Interviewer: What chemical problem does this site on the bacterial flagellar protein FliS pose?

Designer: Its helices present aromatic and aliphatic side chains among many charged ones, mostly acidic. A binder has to cover the greasy patches while giving nearby polar groups either partners or access to water. Every structure and binding effect discussed here is inferred by computation, not observed.

Interviewer: The target sequence is: MSQTYYEENPAELDRWLRRCDEVLALLDCALRGCHTRSHPVVQESLRESMQCLELASEDIAGRVLGILDFCITESEQGRFDEAAEALADLKESWTEAIASIRRDRNRAANFN

The starting minibinder, our first working design, is: RRRRRRRRREDFDDDELLIIEFEIKLLEALLKMFRRHRLRRFADEAEEAIEEYRDILDGGDVDALEELDRRFDSFLEAFFEFLRRRRRR

Here is the predicted structure of the unmutated complex.
Amino acid sequence: MSQTYYEENPAELDRWLRRCDEVLALLDCALRGCHTRSHPVVQESLRESMQCLELASEDIAGRVLGILDFCITESEQGRFDEAAEALADLKESWTEAIASIRRDRNRAANFN
Amino acid sequence: RRRRRRRRREDFDDDELLIIEFEIKLLEALLKMFRRHRLRRFADEAEEAIEEYRDILDGGDVDALEELDRRFDSFLEAFFEFLRRRRRR
């Protein structure tokens, strides 16, 4: 059926997907921080997201840090709406990427 | 007997393909952010990276992937430095 990364390490993929779900929850916390105009909430939520990402994948963490640092900077300067827009874009893309990986996993399982 | 599927060249394994697809989606988020905030230089770099990652997926060139990753890491360092300078001013 499949010689995919996920077939060889199914428990590892499940852990990775759970960490990605934790990132989504932390992005929601950061969005709430933007809506309440709280820079400390935004900063702490996004710092926890960075730690969670580093545990999941160092390569993906590098790609995402730019967005997270931008949002922290915008919230520090009082531009919470700009931070919220970037966080919403990231959340949408993150959700779609995770859903895509789950669909591919389900298709592979159905052919077994 | 049914023909076995030809294996692609050793440009990527399936795990690398899934990670690259995930990275492209995250780059698209960066691109939207850069365009929305009128960060044209960074938006141009992100758009070029997205196109190069997609070309690598179509052609399967592992050596090109490693070079693109190094170039994108350099781009991220420049972006972080831009953010640090913006915070000081």

The first trial makes the binder edit L18M. What happens?

Designer: Predicted binding is essentially unchanged. In the binder's first helix, leucine rests against target Y6, while methionine meets target I101 instead. One hydrophobic contact replaces another, and L18 stays.

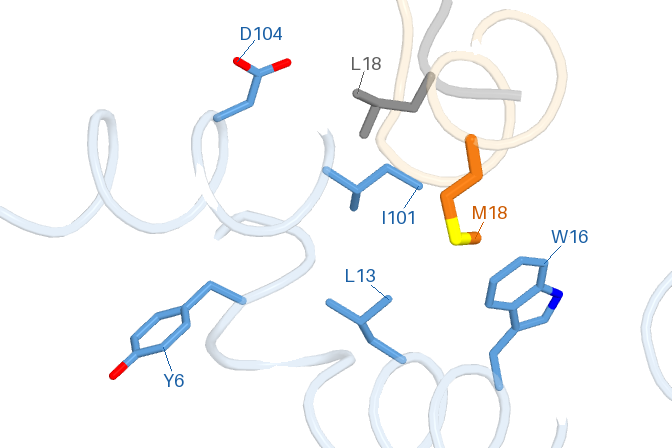
L18M, with the old side chain gray, the new one orange, and target residues including Y6, W16 and I101 blue. These views use one predicted model apiece and draw its polar contacts as dashes; the discussion ignores those that don't recur across predictions.

Interviewer: What about D73Q with R87K, in the third helix?

Designer: Predicted affinity holds about level. Glutamine gives up the salt bridge to target R63, while lysine preserves arginine's contact with target T73 and its bridge to E76. The lost bridge seems dispensable here. Neither edit is kept.

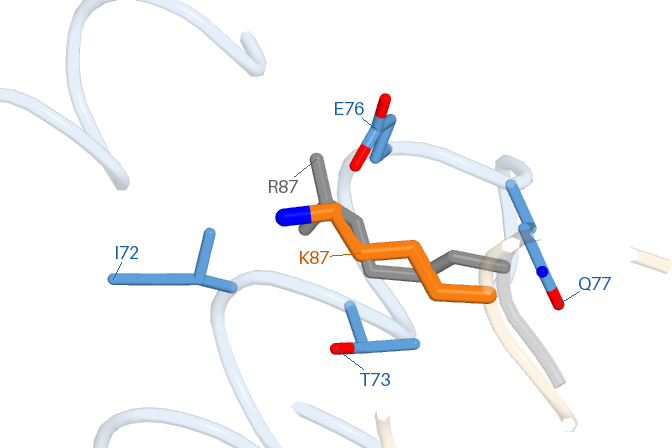
R87K beside target T73, E76 and Q77.

Interviewer: And L30Y, in the first helix?

Designer: Predicted affinity rises sharply. Leucine touches target I67; tyrosine lies against G66 and I67 and hydrogen-bonds to the target backbone at R63, G66 and I67. Glycine has no side chain, so it plausibly leaves room for the ring and exposes backbone to the hydroxyl. Other contacts shift too, with binder L76 meeting target R63 and binder Y53 releasing it. Y30 enters the working design.

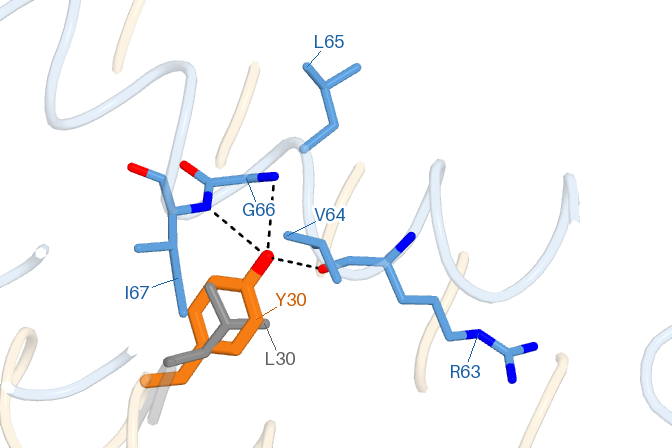
L30Y beside target R63, G66 and I67.

Interviewer: How do K25I, R36E and L76I fare together?

Designer: Predicted binding is reduced. In the first helix, K25 loses its salt bridge to target E96, and R36 trades bridges to target E85 and D89 for a negative charge beside E85. In the third, I76 only grazes target R63. Poorer charge pairing is a plausible cause, though the edits are not separated. All are dropped.

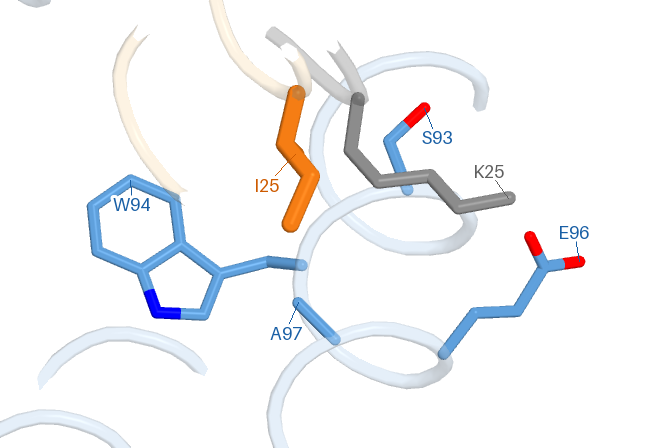
K25I beside target S93, E96 and A97.

Interviewer: What does R87L do?

Designer: The calculation disfavors it. Leucine still touches target T73 but cannot form the salt bridge to E76. Since lysine keeps that bridge and is tolerated in the earlier pair, positive charge seems useful here. R87 stays.

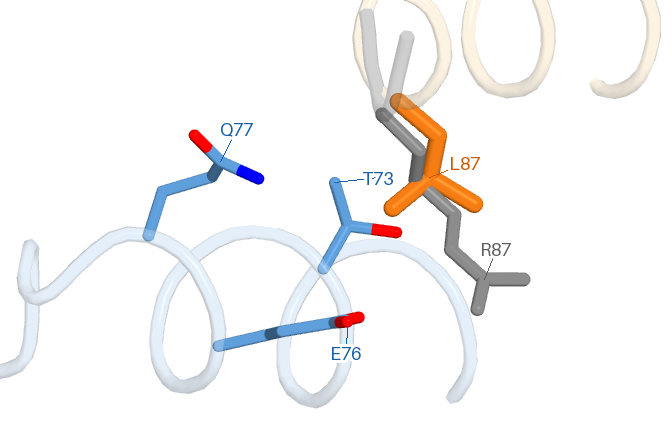
R87L beside target T73, E76 and Q77.

Interviewer: And the neighboring edits L18I and I19E?

Designer: Predicted affinity increases. In the working design, L18 touches target I101; isoleucine also reaches target Y6 and W16, and binder D14 gains contact with Y6. E19 abandons isoleucine's contacts with target S2 and Y5 and sits near the like-charged target D59. Fuller hydrophobic contact at position 18 may outweigh that cost, but neither edit is tested alone. Both are carried forward.

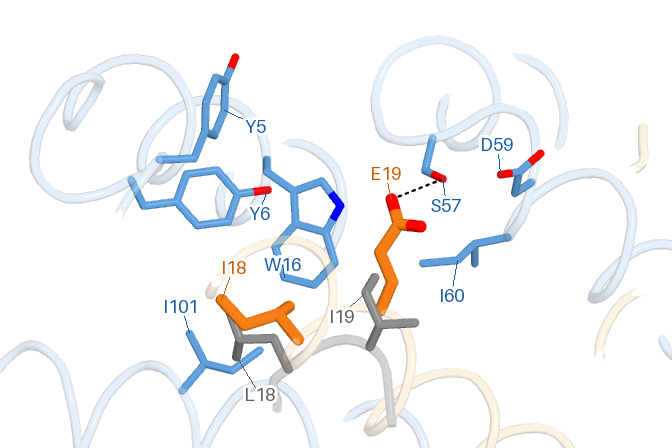
L18I and I19E among target Y5, Y6, W16, D59 and I101.

Interviewer: What about K32R, farther along that helix?

Designer: Predicted affinity falls steeply. Both side chains lie against target D89, but arginine exchanges the salt bridge to target E92 for a hydrogen bond to S93. Binder D14 also leaves target Y6. Losing a charge pair without forming another may hurt, though it hardly explains so large a fall. K32 stays.

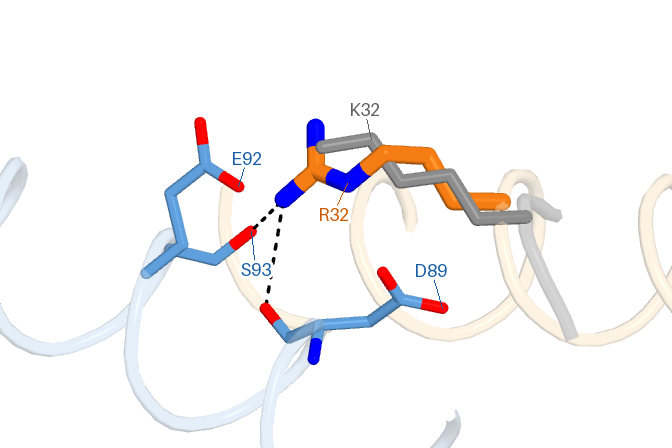
K32R beside target D89, E92 and S93.

Interviewer: And F80L with R86Q, in the third helix?

Designer: This version is less likely to bind, by the model. F80 covers target L65 and G66, whereas leucine meets L65 and D69. Q86 loses arginine's salt bridge to target E74 and only brushes T73. Either the missing ring or the missing charge could matter, and neither edit is kept.

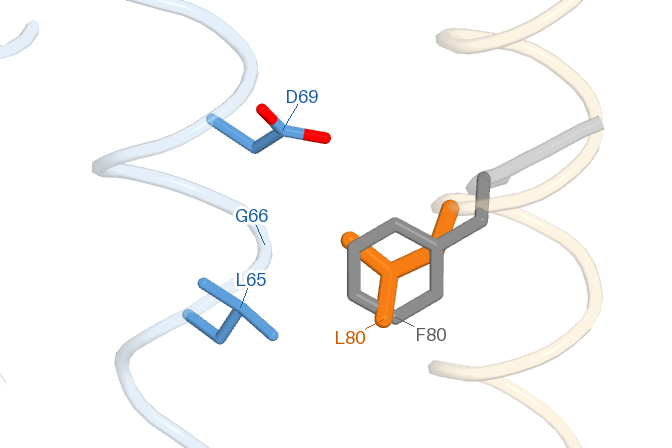
F80L beside target L65, G66 and D69.

Interviewer: What comes of combining D15E, Y30L and K32R?

Designer: Predicted binding is greatly reduced. Beforehand, D15 touches target Y5 and Y6, Y30 bonds to the target backbone, and K32 pairs with target E92. Afterward, the model cannot place the binder reliably, so new contacts cannot be read. Earlier trials cast suspicion on both Y30L and K32R. The working design stands.

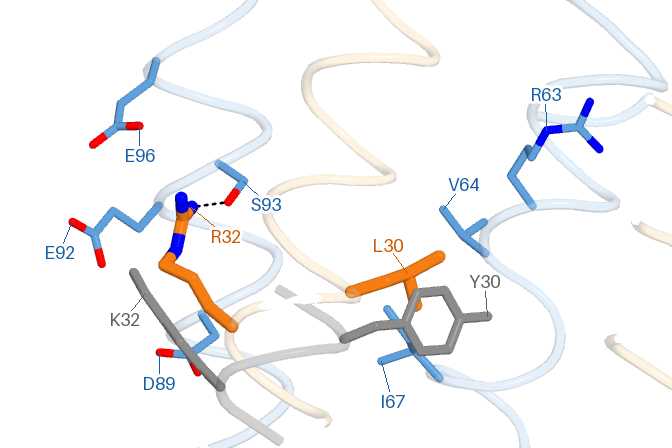
Y30L and K32R with target R63, I67, D89 and E92.

Interviewer: How about E28N with R89Y?

Designer: The calculation strongly disfavors the pair. In the first helix, N28 removes a negative charge near target E96 and skims S93. Binder position 89, in the terminal loop, has no lasting target contact either way. Elsewhere, binder D14 loses target Y6 and binder I18 loses target W16, but the contacts at the edited positions do not explain the result. Both edits are discarded.

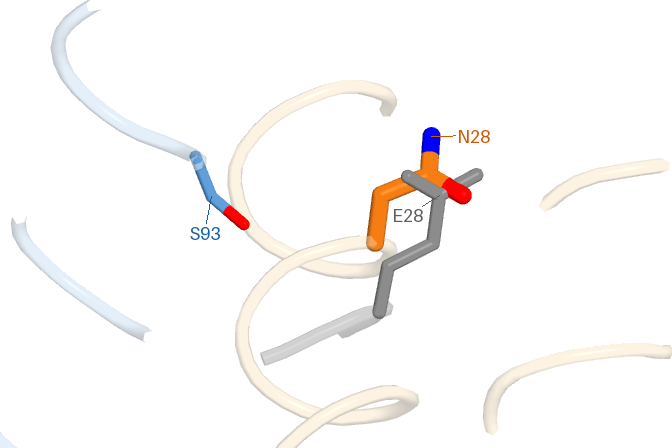
E28N beside target S93.

Interviewer: And M33I, H37M and L83T?

Designer: Predicted binding is improved. In the first helix, I33 keeps target I67 and A86 but releases F70, while M37 keeps target F70 and releases E82. In the third, T83 retains target D69 and F70 and adds T73. Binder R86 also gains a backbone hydrogen bond with target R79. The group may fit better around target F70, though no single edit can take the credit. All join the working design.

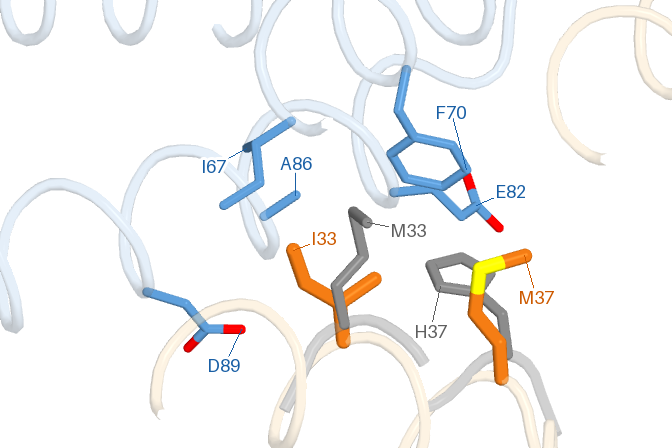
M33I and H37M among target I67, F70, E82 and A86.

Interviewer: What does R8K do?

Designer: It leaves predicted affinity about where it is. Neither side chain makes a persistent target contact from this loop position, and the charge is the same. R8 stays.

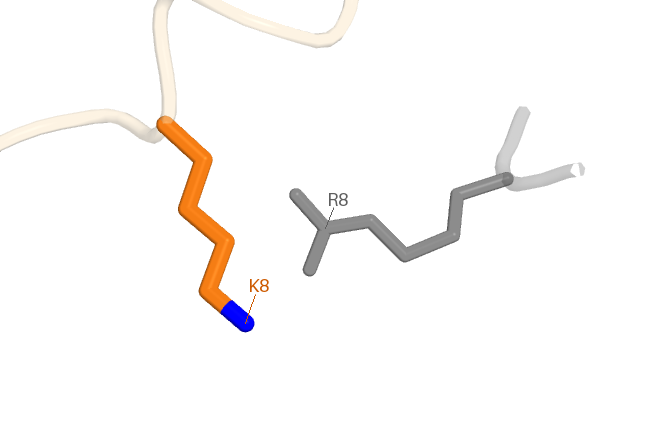
R8K, with the old binder overlaid on the new pose and no target residue near enough to draw.

Interviewer: What about Y30L with D73S?

Designer: Predicted affinity decreases greatly. Leucine keeps target I67 but loses G66 and the backbone hydrogen bonds, while serine loses the salt bridge to target R63. Binder T83 and R86 also shed contacts. Given the large effect of L30Y alone and the tolerance of D73Q in its pair, removing tyrosine is the likelier cause. Neither edit is kept.

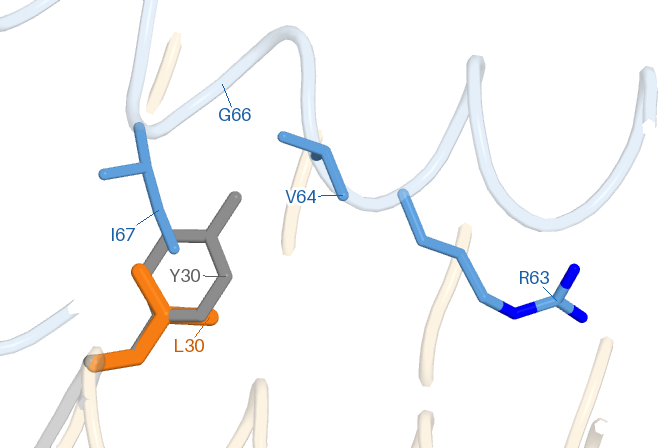
Y30L beside target R63, V64, G66 and I67.

Interviewer: And R8K, K25E and K32R together?

Designer: Predicted binding is roughly unchanged. K8 has no stable target partner. E25 replaces attraction to target E96 with like charge, yet keeps its backbone hydrogen bond with target S93 and its fit against S93, E96 and A97. R32 retains the bridge to target E92, adds one to D89 and hydrogen-bonds to S93. These effects might cancel or each be small. The working design stays as it is.

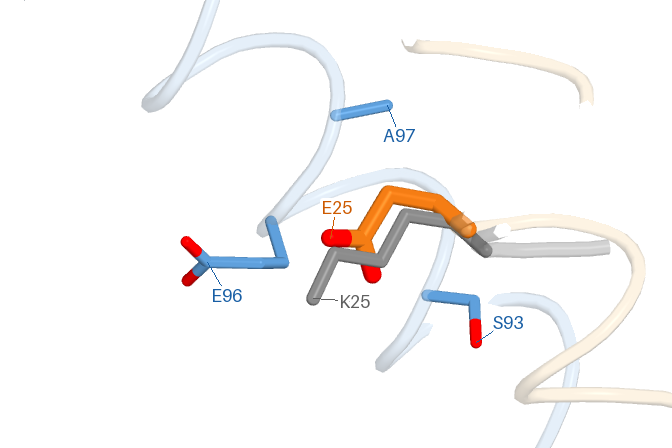
K25E, from the combined edits, beside target S93, E96 and A97.

Interviewer: What about K25E alone?

Designer: The calculation has no clear preference. The bridge to target E96 goes, but the other contacts remain. Binder A29 gains a backbone hydrogen bond with target S93, and binder E28 no longer sits close to target E96. Positive charge at position 25 therefore seems optional in this design, though K25 is retained.

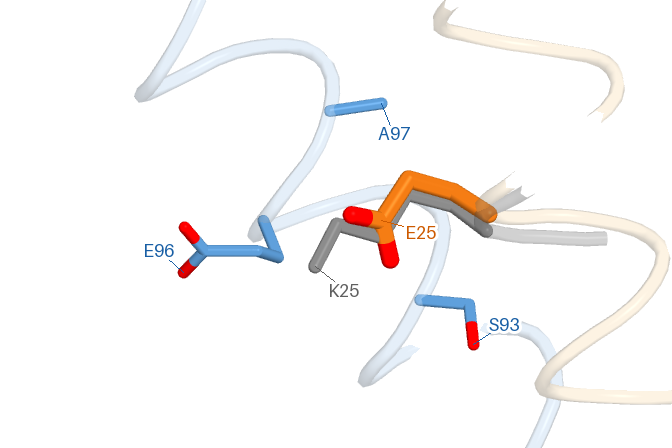
K25E beside target S93, E96 and A97.

Interviewer: And D15S?

Designer: Predicted affinity hardly moves. Early in the first helix, aspartate leans on target Y6, whereas serine just grazes T4. That aspartate contact apparently contributes little. The edit is not adopted.

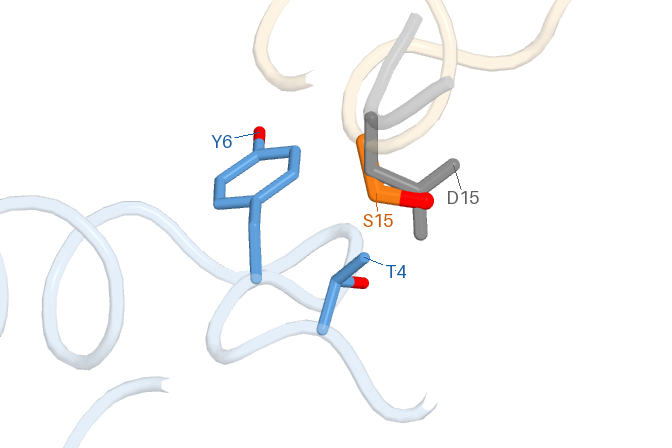
D15S beside target T4 and Y6.

Interviewer: What does K32R alone do in the present working design?

Designer: The binder is about as likely to bind, by the model. Arginine loses the bridge to target E92 and bonds to S93, as in its earlier solo trial, but now also forms a salt bridge and a backbone hydrogen bond with target D89. That replacement may explain why the same edit is tolerated in these surroundings. K32 stays.

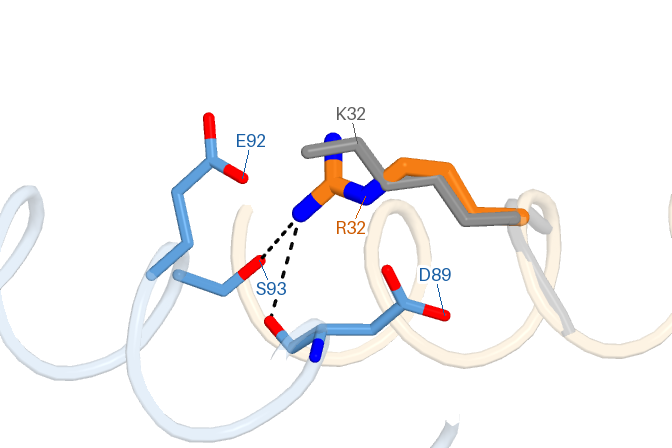
K32R beside target D89, E92 and S93.

Interviewer: Which design is best overall?

Designer: The one carrying L18I, I19E, L30Y, M33I, H37M and L83T. Its predicted binding is greatly improved over the start, and its interface is modelled with confidence.

Its sequence is: RRRRRRRRREDFDDDELIEIEFEIKLLEAYLKIFRRMRLRRFADEAEEAIEEYRDILDGGDVDALEELDRRFDSFLEAFFEFTRRRRRR

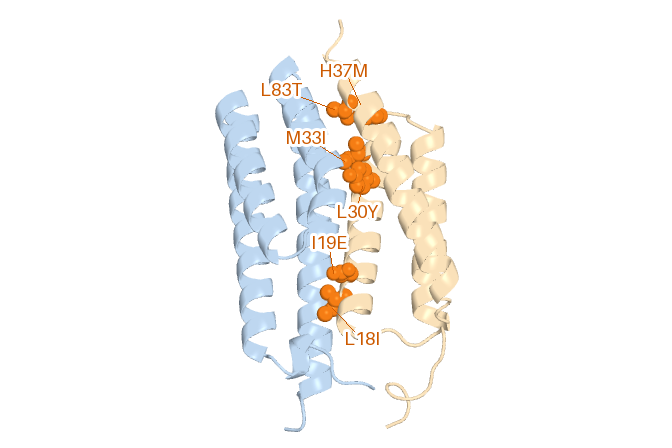
The whole final complex, with the target pale blue, the binder pale orange, and side chains that differ from the start as orange spheres.

Interviewer: So what does this target want from a binder?

Designer: The predictions most clearly favor tyrosine at binder position 30, with its ring against target G66 and I67 and its hydroxyl within reach of the backbone.

Around it, they favor a hydrophobic face on the first and third helices. Binder I18 meets target I101, while binder I33, M37 and the small, polar T83 cover the region around target I67 and F70; these choices are supported only as parts of combined edits. Binder F22 nestles among target W16, I60 and W94, and binder F79 covers target G66 and F70, although no trial varies either.

At the acidic rim, the predictions favor positive side chains at binder positions 32 and 87, and probably 36 and 86, paired respectively with target E92, E76, E85 and E74. Binder positions 8, 15, 25 and 73 appear more forgiving. The predictions argue against leucine at 30 or 87 and, less directly, against an acid at 36 or removing the ring at 80. Even arginine for lysine at 32 appears acceptable only where it still finds an acidic partner.